# Reading an antibody interface one mutation at a time

Target, a GIY-YIG domain-containing protein: MEEFVVYILYSEKFNKNYTGFTSNLIERFKSHNRLEAKGYTLKFRPWKVIHLEFFNSKSEAMKREKYLKTGIGREFIKDLIQKL

Starting antibody Fv, heavy chain then light chain: VH: EVQLVESGPALVKPTQTLTLTCSFSGFSLSTPSYFISWIRQPPGKALEWLALIGNLVGRKYITYSSSLKTRLTISKDTSKSQVVLTMTNMDPVDTATYYCARVELYFGDDFFTIDLWGRGTLVTVSS VL: QPVLTQPPSASGTPGQRVTISCSGSSSNIGRNGVSWYQQVPGTAPKLLIYGNSNRPSGVPDRFSGSKSATSASLAISGLQSEDEADYYCAAWDNSLSPSWVFGGGTKLTVL

Backbone model:
């Protein structure tokens, strides 16, 4: 059974955030494998993980990721960062 | 303000079990990037890592120094903001200052950083 | 035996630049970010550098870090008397059970 994880990253150094999803986050963290970083995520390193949500289906994870990239979703993320 | 405070006995006899408590405030282990580690330093000697506990991808994650693994147990109580380390069969060579520390996990390069140290507590093992 | 190798001592005069080396292997420094800690005698360590070269807030920019292959270096420019301390490098090591490894420490003397 595959697990899908929606994650939110925060770069304290640059005050940037990023939302993504993966089916491989657990394996990468447990084995210390790097998650692939390209463009935006490479530019604003380092990143810390501030939020995780788990899904049993890819479509549900993608729907949640899309929501988090909306205006309402951005307010949710802003609230998470303020609590740091 | 973010703080970590170590508590436990200052003196332990050989063969006894040491129990140390880290009480922390100003952050929570429910934040996915934060972990707690124990590190010790024998008088006049280098730092030695003991154990790490936190939540990796929503699941409890624990790892121990391989040389001390059979003697160590680490546990957490997130609601009380406490982490407990036990170390069995203490010996005079285990005399050290024991530090509790906050660790951040950074994404992309898979690296842990100890970003905040407690003041430490000296534990002397003597008959 | 510490897994990471540092010179046991280093020295310099005020205003000079001093570097402290840290040698490791492909399973630690070669794969993972390096952090550096300053420990003034009688106190707890303090983070100076993380992720090879990043300074946390409050650390002066005269402290800098770098990494090449399996070695790392801490540089202190404009050396000051308060820089007299022990310095430790650290990194994760993937060769055994995941573990944190430290250098043996370098005692820096300001002459």
């Amino acid at each position: 059974m595959e697990e899908f994880v929606v994650y939110i990253l925060y770069s304290e150094k640059f005050n940037k955030n990023y939302t993504g999803f993966t089916s491989n986050l657990i394996e990468r963290f447990k084995s210390h494998n790097r998650l692939e970083a390209k463009g935006y995520t490479l530019k604003f390193r380092p990143w810390k993980v501030i939020h995780l949500e788990f899904f049993n289906s890819k479509s549900e994870a993608m729907k949640r990721e899309k929501y988090l990239k909306t205006g309402i979703g951005r307010e949710f993320i802003k609230d998470l960062i303020q609590k740091l | 303000e973010v703080q970590l405070v170590e508590s436990g006995p200052a003196l332990v006899k050989p063969t006894q079990t040491l129990t140390l408590t880290c009480s922390f405030s100003g952050f929570s282990l429910s934040t996915p990037s934060y972990f707690i580690s124990w590190i010790r330093q024998p008088p006049g000697k280098a730092l030695e890592w003991l154990a790490l506990i936190g939540n990796l991808v929503g699941r409890k994650y624990i790892t121990y120094s391989s040389s001390l693994k059979t003697r160590l147990t680490i546990s957490k109580d997130t609601s009380k903001s406490q982490v407990v380390l036990t170390m069995t069969n203490m010996d005079p060579v285990d005399t050290a200052t024991y530090y509790c520390a906050r660790v951040e996990l950074y994404f992309g390069d898979d690296f842990f950083t100890i970003d905040l140290w407690g003041r430490g507590t000296l534990v002397t093992v003597s008959s | 035996q510490p897994v990471l190798t540092q010179p046991p001592s280093a020295s310099g005069t005020p205003g000079q630049r001093v570097t402290i080396s840290c040698s490791g292997s492909s399973s630690n420094i070669g794969r993972n970010g390096v952090s550096w800690y300053q420990q003034v005698p009688g106190t707890a360590p303090k983070l100076l550098i993380y992720g090879n070269s990043n300074r946390p807030s409050g650390v002066p920019d005269r402290f800098s870090g770098s990494k090449s292959a399996t070695s790392a270096s801490l540089a202190i420019s404009g050396l000051q008397s308060e820089d007299e301390a022990d310095y430790y490098c650290a990194a994760w090591d993937n060769s055994l059970s995941p573990s944190w490894v430290f250098g043996g420490g370098t005692k820096l003397t300001v002459l």

The GIY-YIG fold is best known from DNA-cutting enzymes. The site considered here combines a helix carrying Leu25, Ile26 and Phe29, a strand running from Trp47 to Leu52 and on to Phe54, and loops that add charged and polar residues such as Glu3, Glu12, Lys13, Asn33, Arg34 and Arg45. It therefore offers both greasy and charged surface.

Every structure and every change in binding described below was computed, and none has been confirmed by measurement. Residues are numbered sequentially along each chain. Each variant is compared with the working design, the best one so far.

## Heavy Val57 to Gln

I'm tempted to drop heavy Val57 to Gln from the panel. Would that mean missing a better binder?

No, it is predicted to bind about the same, so the working design keeps Val57. The position is in CDR-H2, where the mutation trades a small greasy side chain for a longer polar one. Neither version gives a reliable predicted placement on the target, so there are no contacts to explain the result.

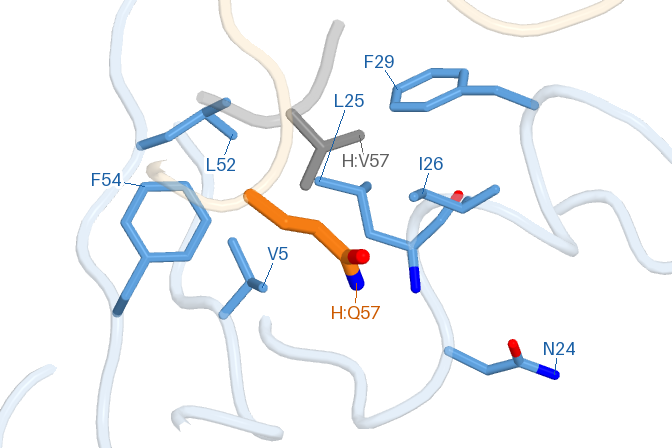
Heavy Val57 to Gln, with the old side chain in gray, the new one in orange and target residues, including Leu25, Ile26 and Phe29, in blue. These views use one predicted model apiece and draw its polar contacts as dashes; the text goes by what most predictions agree on, which may be fewer bonds.

## Heavy Pro32 to Tyr, Arg59 to Tyr and Asp109 to Arg

Could heavy Pro32 to Tyr, Arg59 to Tyr and Asp109 to Arg, made together, cost the binder some of its grip on the target?

Yes, the grip is predicted to loosen, and none of the three is carried forward. They fall in CDR-H1, CDR-H2 and CDR-H3 respectively. One removes a positive charge and another turns a negative charge positive, but with no trustworthy pose before or after, the loss can't be assigned to any of them.

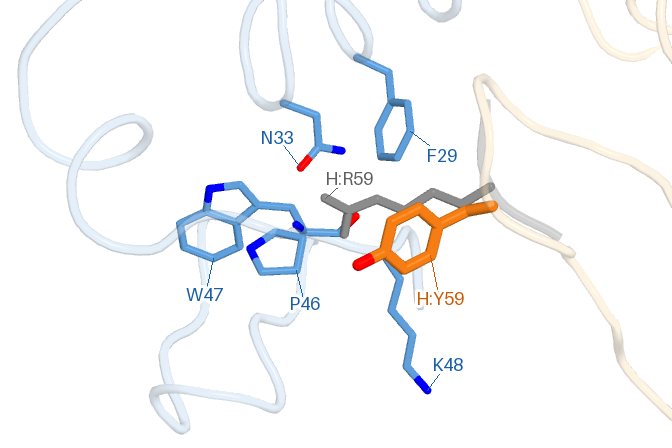
Heavy Arg59 to Tyr, with the old binder laid onto the new pose, near target Phe29, Asn33, Pro46, Trp47 and Lys48.

## Heavy Val57 to Thr, Tyr106 to Lys and Asp110 to Leu, with light Arg31 to Glu

Is the combination of heavy Val57 to Thr, Tyr106 to Lys and Asp110 to Leu with light Arg31 to Glu favourable or unfavourable for binding?

Unfavourable, by prediction, so the working design is still the starting one. The mutations touch CDR-H2, CDR-H3 twice, and CDR-L1, and three of them change a charge. Once again the model settles on no dependable pose, so the contacts are silent on which mutation matters.

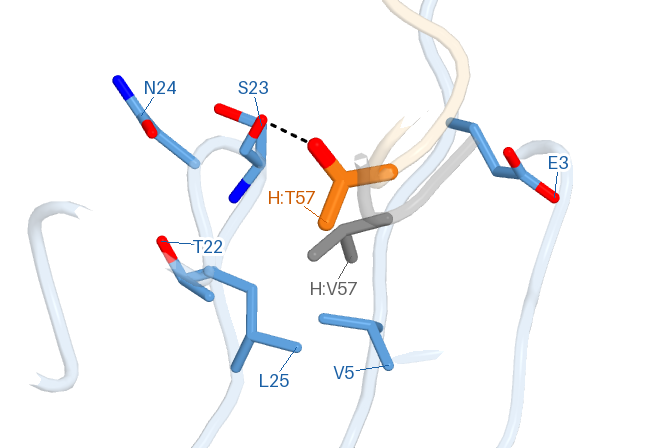
Heavy Val57 to Thr, with the old binder laid onto the new pose, near target Glu3, Val5, Thr22, Ser23, Asn24 and Leu25.

## Heavy Glu104 to Thr

I'm tempted to drop heavy Glu104 to Thr from the panel. Would that mean missing a better binder?

Yes, keep it: binding is predicted to improve, and Thr104 joins the working design. This CDR-H3 position had no reliable contacts as glutamate. As threonine, it rests against target Lys48. The contact doesn't fully explain the gain, since on charge alone a glutamate should suit a lysine at least as well. Because the mutation was made alone, though, the predicted improvement belongs to it.

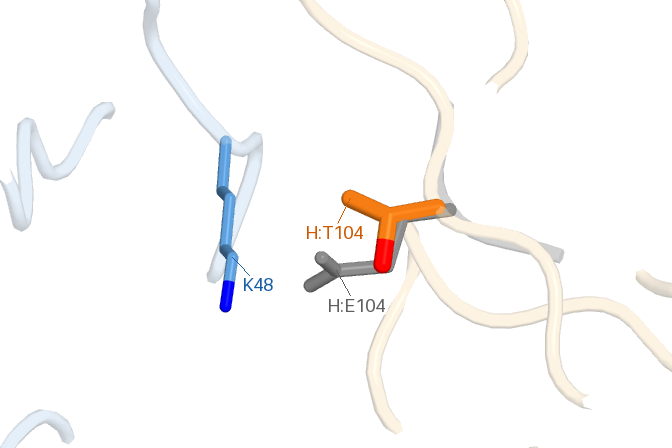
Heavy Glu104 to Thr beside target Lys48.

## Heavy Thr31 to Ile and Asp110 to Thr, with light Asn94 to Asp and Trp100 to Tyr

Could heavy Thr31 to Ile and Asp110 to Thr, together with light Asn94 to Asp and Trp100 to Tyr, cost the binder some of its grip?

No, the grip is predicted to tighten, and all four are carried forward. In CDR-H1, Thr31 only grazed target Val49 and Leu84, whereas Ile31 sits firmly against Leu84. In CDR-H3, Asp110 brushed past Asn33, Arg34 and Leu35, and Thr110 now rests on His32. Nearby, heavy Phe111 gains contact with Pro46.

The light-chain changes, both in CDR-L3, show less. Residue 94 gives up a loose touch on His32, and residue 100 has no lasting contact either way. Greasy isoleucine plausibly suits Leu84 better than threonine does, but the four mutations were not separated.

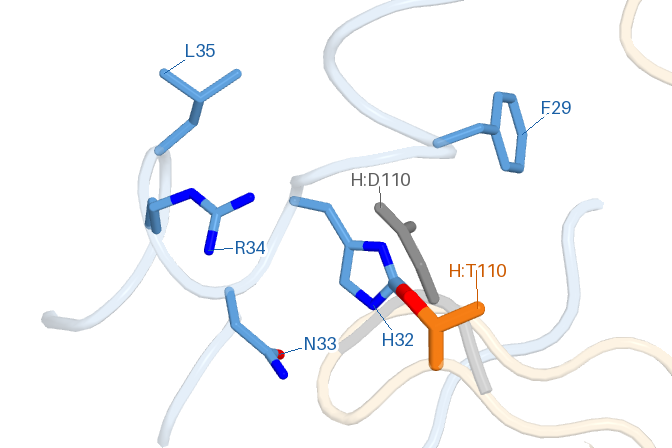
Heavy Asp110 to Thr near target Phe29, His32, Asn33, Arg34 and Leu35.

## Heavy Gly26 to Tyr, Tyr34 to Gly, Arg59 to Tyr and Phe111 to Gln

Is the set of heavy Gly26 to Tyr, Tyr34 to Gly, Arg59 to Tyr and Phe111 to Gln favourable or unfavourable for binding?

Strongly unfavourable, the model predicts, and none is kept. In the working design, Tyr34 in CDR-H1 hydrogen-bonds to target Lys48 and lies against both Lys48 and Leu84. Gly34 keeps none of this, probably because it has no side chain to do so.

Tyr59 does settle on Ile26 and Phe54, while residue 111 moves from Pro46 to Asn33. Residue 26 stays at the fringe near Lys83. The whole binder shifts: heavy Leu56 finds Leu52 and Phe54, and Leu105 forms a backbone hydrogen bond with Val49, but Ile31, Pro32 and Ser33 lose their places on the strand and Leu84.

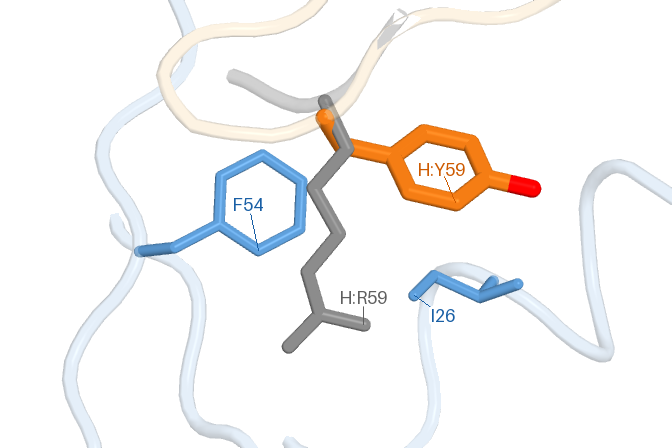
Heavy Arg59 to Tyr, with the old binder laid onto the new pose, near target Ile26 and Phe54.

## Heavy Gly26 to Phe, Ile31 to Leu, Thr110 to Ser and Phe111 to Pro

I'm tempted to drop heavy Gly26 to Phe, Ile31 to Leu, Thr110 to Ser and Phe111 to Pro from the panel. Would that mean missing a better binder?

No, drop them: binding is predicted to decline sharply, and the working design is unchanged. All four new residues lack lasting contact with the target. That costs Ile31 its hold on Leu84, Thr110 its place on His32 and Phe111 its place on Pro46.

There is some compensation, as heavy Phe107 reaches Leu35, light Tyr50 reaches Pro46, and heavy Arg102 no longer crowds the like-charged Lys48. Losing the aromatic ring at 111 may contribute to the decline, but the group can't be untangled.

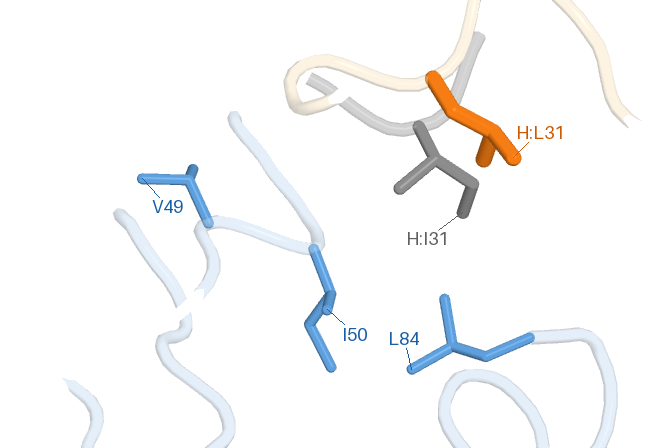
Heavy Ile31 to Leu near target Val49, Ile50 and Leu84.

## Heavy Gly26 to Lys and Leu105 to Tyr, with light Tyr50 to Trp

Could heavy Gly26 to Lys and Leu105 to Tyr, with light Tyr50 to Trp, cost the binder some of its grip?

Yes, the grip is expected to loosen, and the three are left out. Tyr105 in CDR-H3 still lies on target Phe29, as Leu105 did. Light Trp50, in the framework, makes fuller contact with Pro46 than the tyrosine, yet heavy Phe111 loses that same proline. At position 26 in CDR-H1, the faint contact with Lys83 disappears, perhaps because two lysines repel each other. Which change does the damage is unclear.

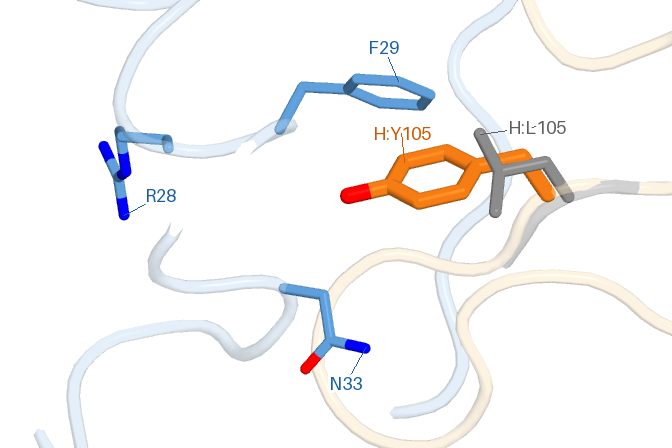
Heavy Leu105 to Tyr near target Arg28, Phe29 and Asn33.

## Heavy Val57 to Leu

Is heavy Val57 to Leu, made alone, favourable or unfavourable for binding?

Unfavourable, according to the prediction, so valine stays for now. In the working design, Val57 sits among target Leu25, Ile26, Phe29 and Phe54. Leu57 keeps the first three but loses Phe54, and heavy Ser33 loses its contact with Val49. Both side chains are greasy, so the extra bulk of leucine, with its surroundings as they are here, is the likelier problem.

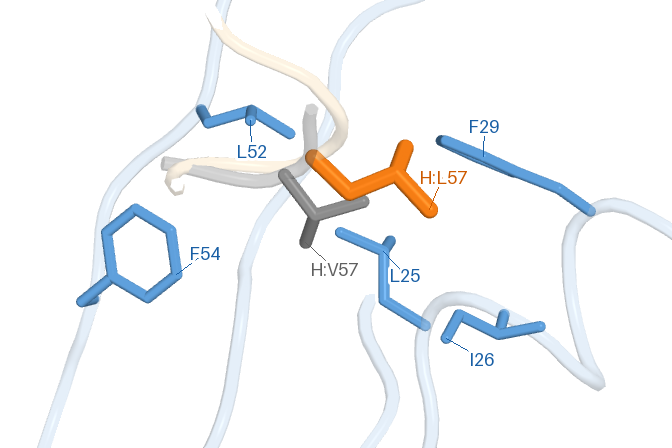
Heavy Val57 to Leu near target Leu25, Ile26, Phe29, Leu52 and Phe54.

## Heavy Val57 to Leu, Leu105 to Val and Gly108 to Pro

I'm tempted to drop heavy Val57 to Leu, Leu105 to Val and Gly108 to Pro from the panel. Would that mean missing a better binder?

Yes, keep them: together they are predicted to bind better, and all three enter the working design. Leu57 again gives up Phe54 but now adds Leu35 to its greasy neighbours. Val105 leaves Phe29 and only skims Trp47 and Lys48.

The largest local change is at 108 in CDR-H3. Glycine was loosely near Arg45, while Pro108 lies against Leu35, Ala37 and Arg45 and shares a backbone hydrogen bond with Leu35. Proline offers greasy surface that glycine lacks, which may help.

Around it, heavy Arg59 settles on Ile26, Phe107 reaches Leu35, and the Thr110 side chain hydrogen-bonds to the backbone of Asn33. Asp109 loses its salt bridge with Arg45. The gain belongs to the trio, not to any one member.

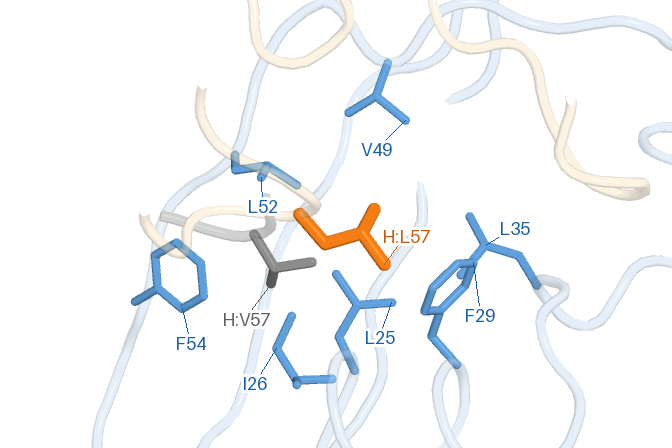
Heavy Val57 to Leu near target Leu25, Ile26, Phe29, Leu35, Val49, Leu52 and Phe54.

## Heavy Tyr34 to Trp, Thr104 to Ser and Phe107 to Ser

Could heavy Tyr34 to Trp, Thr104 to Ser and Phe107 to Ser cost the binder some of its grip?

Yes, a great deal of it, by prediction, and all three are rejected. Before the change, Tyr34 and Thr104 both engage target Lys48, and Phe107 sits in CDR-H3 against Phe29, Leu35 and Val49, with a backbone hydrogen bond to Trp47. Afterwards the model offers no dependable pose. Small, polar serine is a poor match for Phe107's greasy surroundings, though the other two mutations may share the blame.

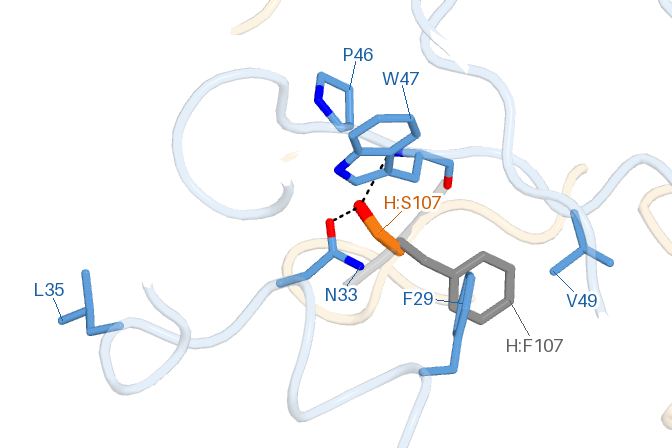
Heavy Phe107 to Ser near target Phe29, Asn33, Leu35, Pro46, Trp47 and Val49.

## Heavy Phe107 to Met

Is heavy Phe107 to Met, made alone, favourable or unfavourable for binding?

Unfavourable, the model suggests, so Phe107 stays. Met107 keeps target Phe29, Leu35 and the backbone hydrogen bond with Trp47, but loses Val49. Heavy Leu57 also loses Leu35. Methionine is greasy too, so the missing aromatic ring is a reasonable suspect.

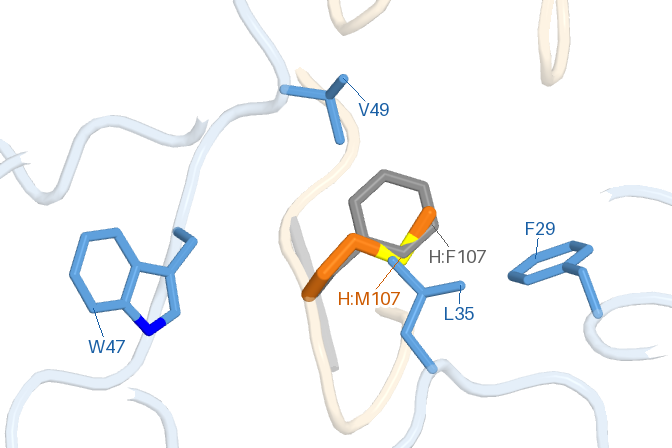
Heavy Phe107 to Met near target Phe29, Leu35, Trp47 and Val49.

## Heavy Leu56 to Phe, Thr104 to Gln, Tyr106 to Trp and Phe111 to Ile

I'm tempted to drop heavy Leu56 to Phe, Thr104 to Gln, Tyr106 to Trp and Phe111 to Ile from the panel. Would that mean missing a better binder?

No, drop them: predicted binding falls steeply, and the working design stands. Leu56 had been resting on target Phe29, Thr104 on Lys48 and Phe111 on Pro46. Tyr106 had been hydrogen-bonded to Glu12 while lying against Glu12, Pro46 and Lys48. No reliable pose survives. All four replacements alter side-chain size at positions already in contact, which may be more than the interface tolerates, but no single culprit emerges.

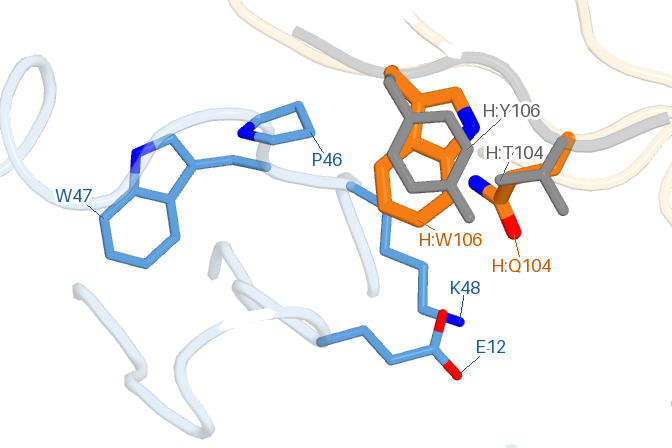
Heavy Tyr106 to Trp and Thr104 to Gln near target Glu12, Pro46, Trp47 and Lys48.

## Heavy Pro108 to Gly, Asp109 to Glu and Thr110 to Asn, with light Asp94 to Asn

Could heavy Pro108 to Gly, Asp109 to Glu and Thr110 to Asn, with light Asp94 to Asn, cost the binder some of its grip?

Yes, heavily, according to the prediction, and none is adopted. Gly108 is merely close to target Arg34, having lost the backbone hydrogen bond with Leu35 and the contacts with Leu35, Ala37 and Arg45. Glycine has no side chain to cover that surface, a likely part of the loss.

Glu109 still forms a salt bridge, but with Arg45 instead of Arg34. Asn110 keeps the hydrogen bond to the backbone of Asn33 but leaves Phe29. Light residue 94 switches its hydrogen bond from Asn33 to His32. Farther away, heavy Leu57 loses Leu35, and Arg59 loses both Ile26 and its salt bridge with Glu3.

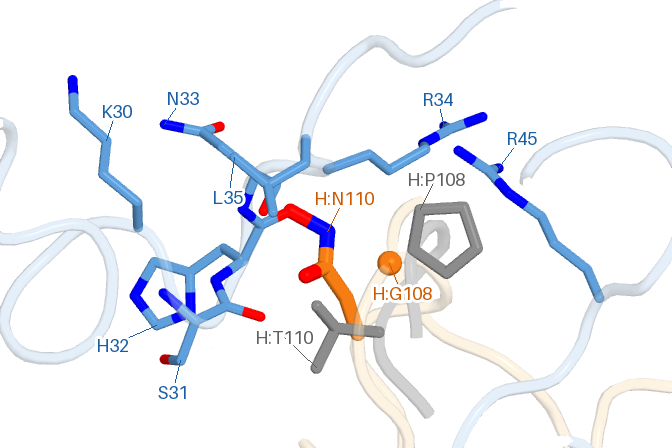
Heavy Pro108 to Gly and Thr110 to Asn near target Lys30, Ser31, His32, Asn33, Arg34, Leu35 and Arg45.

## Heavy Leu57 to Lys, Phe107 to Tyr and Pro108 to Ser, with light Asn54 to Arg

Is the combination of heavy Leu57 to Lys, Phe107 to Tyr and Pro108 to Ser with light Asn54 to Arg favourable or unfavourable for binding?

Markedly unfavourable, by prediction, and the working design is left as it was. Leu57, Phe107 and Pro108 all contact greasy target residues, Leu35 among them, and light Asn54 in CDR-L2 hydrogen-bonds to Lys13. With all four changed, no trustworthy pose remains. A charged lysine at 57 would sit awkwardly among Leu25, Ile26 and Phe29, but its share of the loss is unknown.

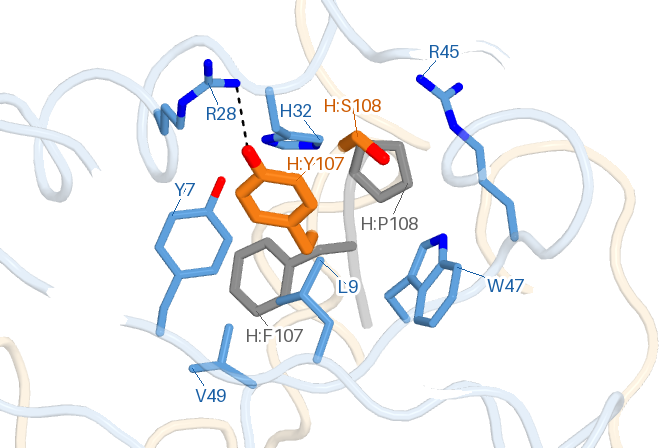
Heavy Phe107 to Tyr and Pro108 to Ser near target Tyr7, Leu9, Arg28, His32, Arg45, Trp47 and Val49.

## The design that remains

The overall best is the working design set by the Leu57, Val105 and Pro108 trio. It also carries heavy Ile31, Thr104 and Thr110 and light Asp94 and Tyr100. It is predicted to bind far better than the starting antibody, with a confidently modelled interface.

Final design, heavy chain then light chain: VH: EVQLVESGPALVKPTQTLTLTCSFSGFSLSIPSYFISWIRQPPGKALEWLALIGNLLGRKYITYSSSLKTRLTISKDTSKSQVVLTMTNMDPVDTATYYCARVTVYFPDTFFTIDLWGRGTLVTVSS VL: QPVLTQPPSASGTPGQRVTISCSGSSSNIGRNGVSWYQQVPGTAPKLLIYGNSNRPSGVPDRFSGSKSATSASLAISGLQSEDEADYYCAAWDDSLSPSYVFGGGTKLTVL

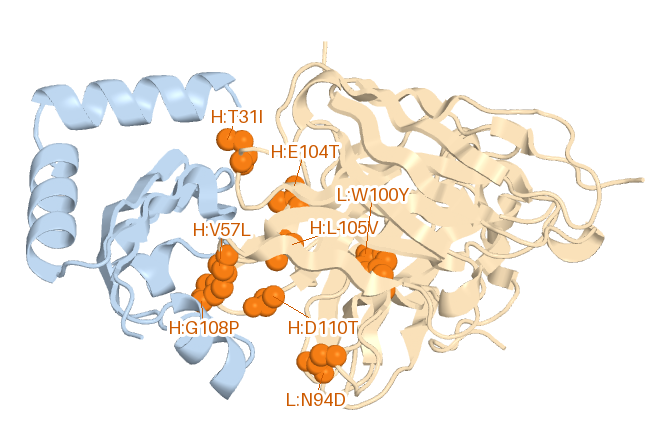
The whole final complex, with the target in pale blue, the binder in pale orange and the side chains that differ from the start as orange spheres.

## What this target wants from a binder

The predictions favor a heavy chain that does most of the work, with a greasy centre and polar contacts around it. Phe107 is the best-supported central residue: methionine alone weakens predicted binding, and serine and tyrosine appear only in failing groups. Position 57 wants a greasy side chain, but the choice depends on context, since leucine loses to valine alone and succeeds alongside Val105 and Pro108. Proline at 108 arrives with a gain, and both groups that remove it do much worse.

Near Lys48, Thr104 has direct support over glutamate. Tyr34 and Tyr106 also look worth keeping, as every group that replaces either one declines. The same holds for Phe111 against Pro46. Ile31 suits Leu84, though its support comes only from groups.

At the rim, the model favors charge pairing: Arg59 with Glu3, and Asp109 with Arg34. Thr110, light Asp94 and light Asn54 add hydrogen bonds to Asn33 and Lys13.

The things to avoid are polar or charged side chains in the greasy centre, loss of the tyrosines near Lys48, and bulk or positive charge at heavy Gly26, which appears only in declining groups. Heavy Arg102 remains close to the like-charged Lys48, a possible weakness that no variant tests.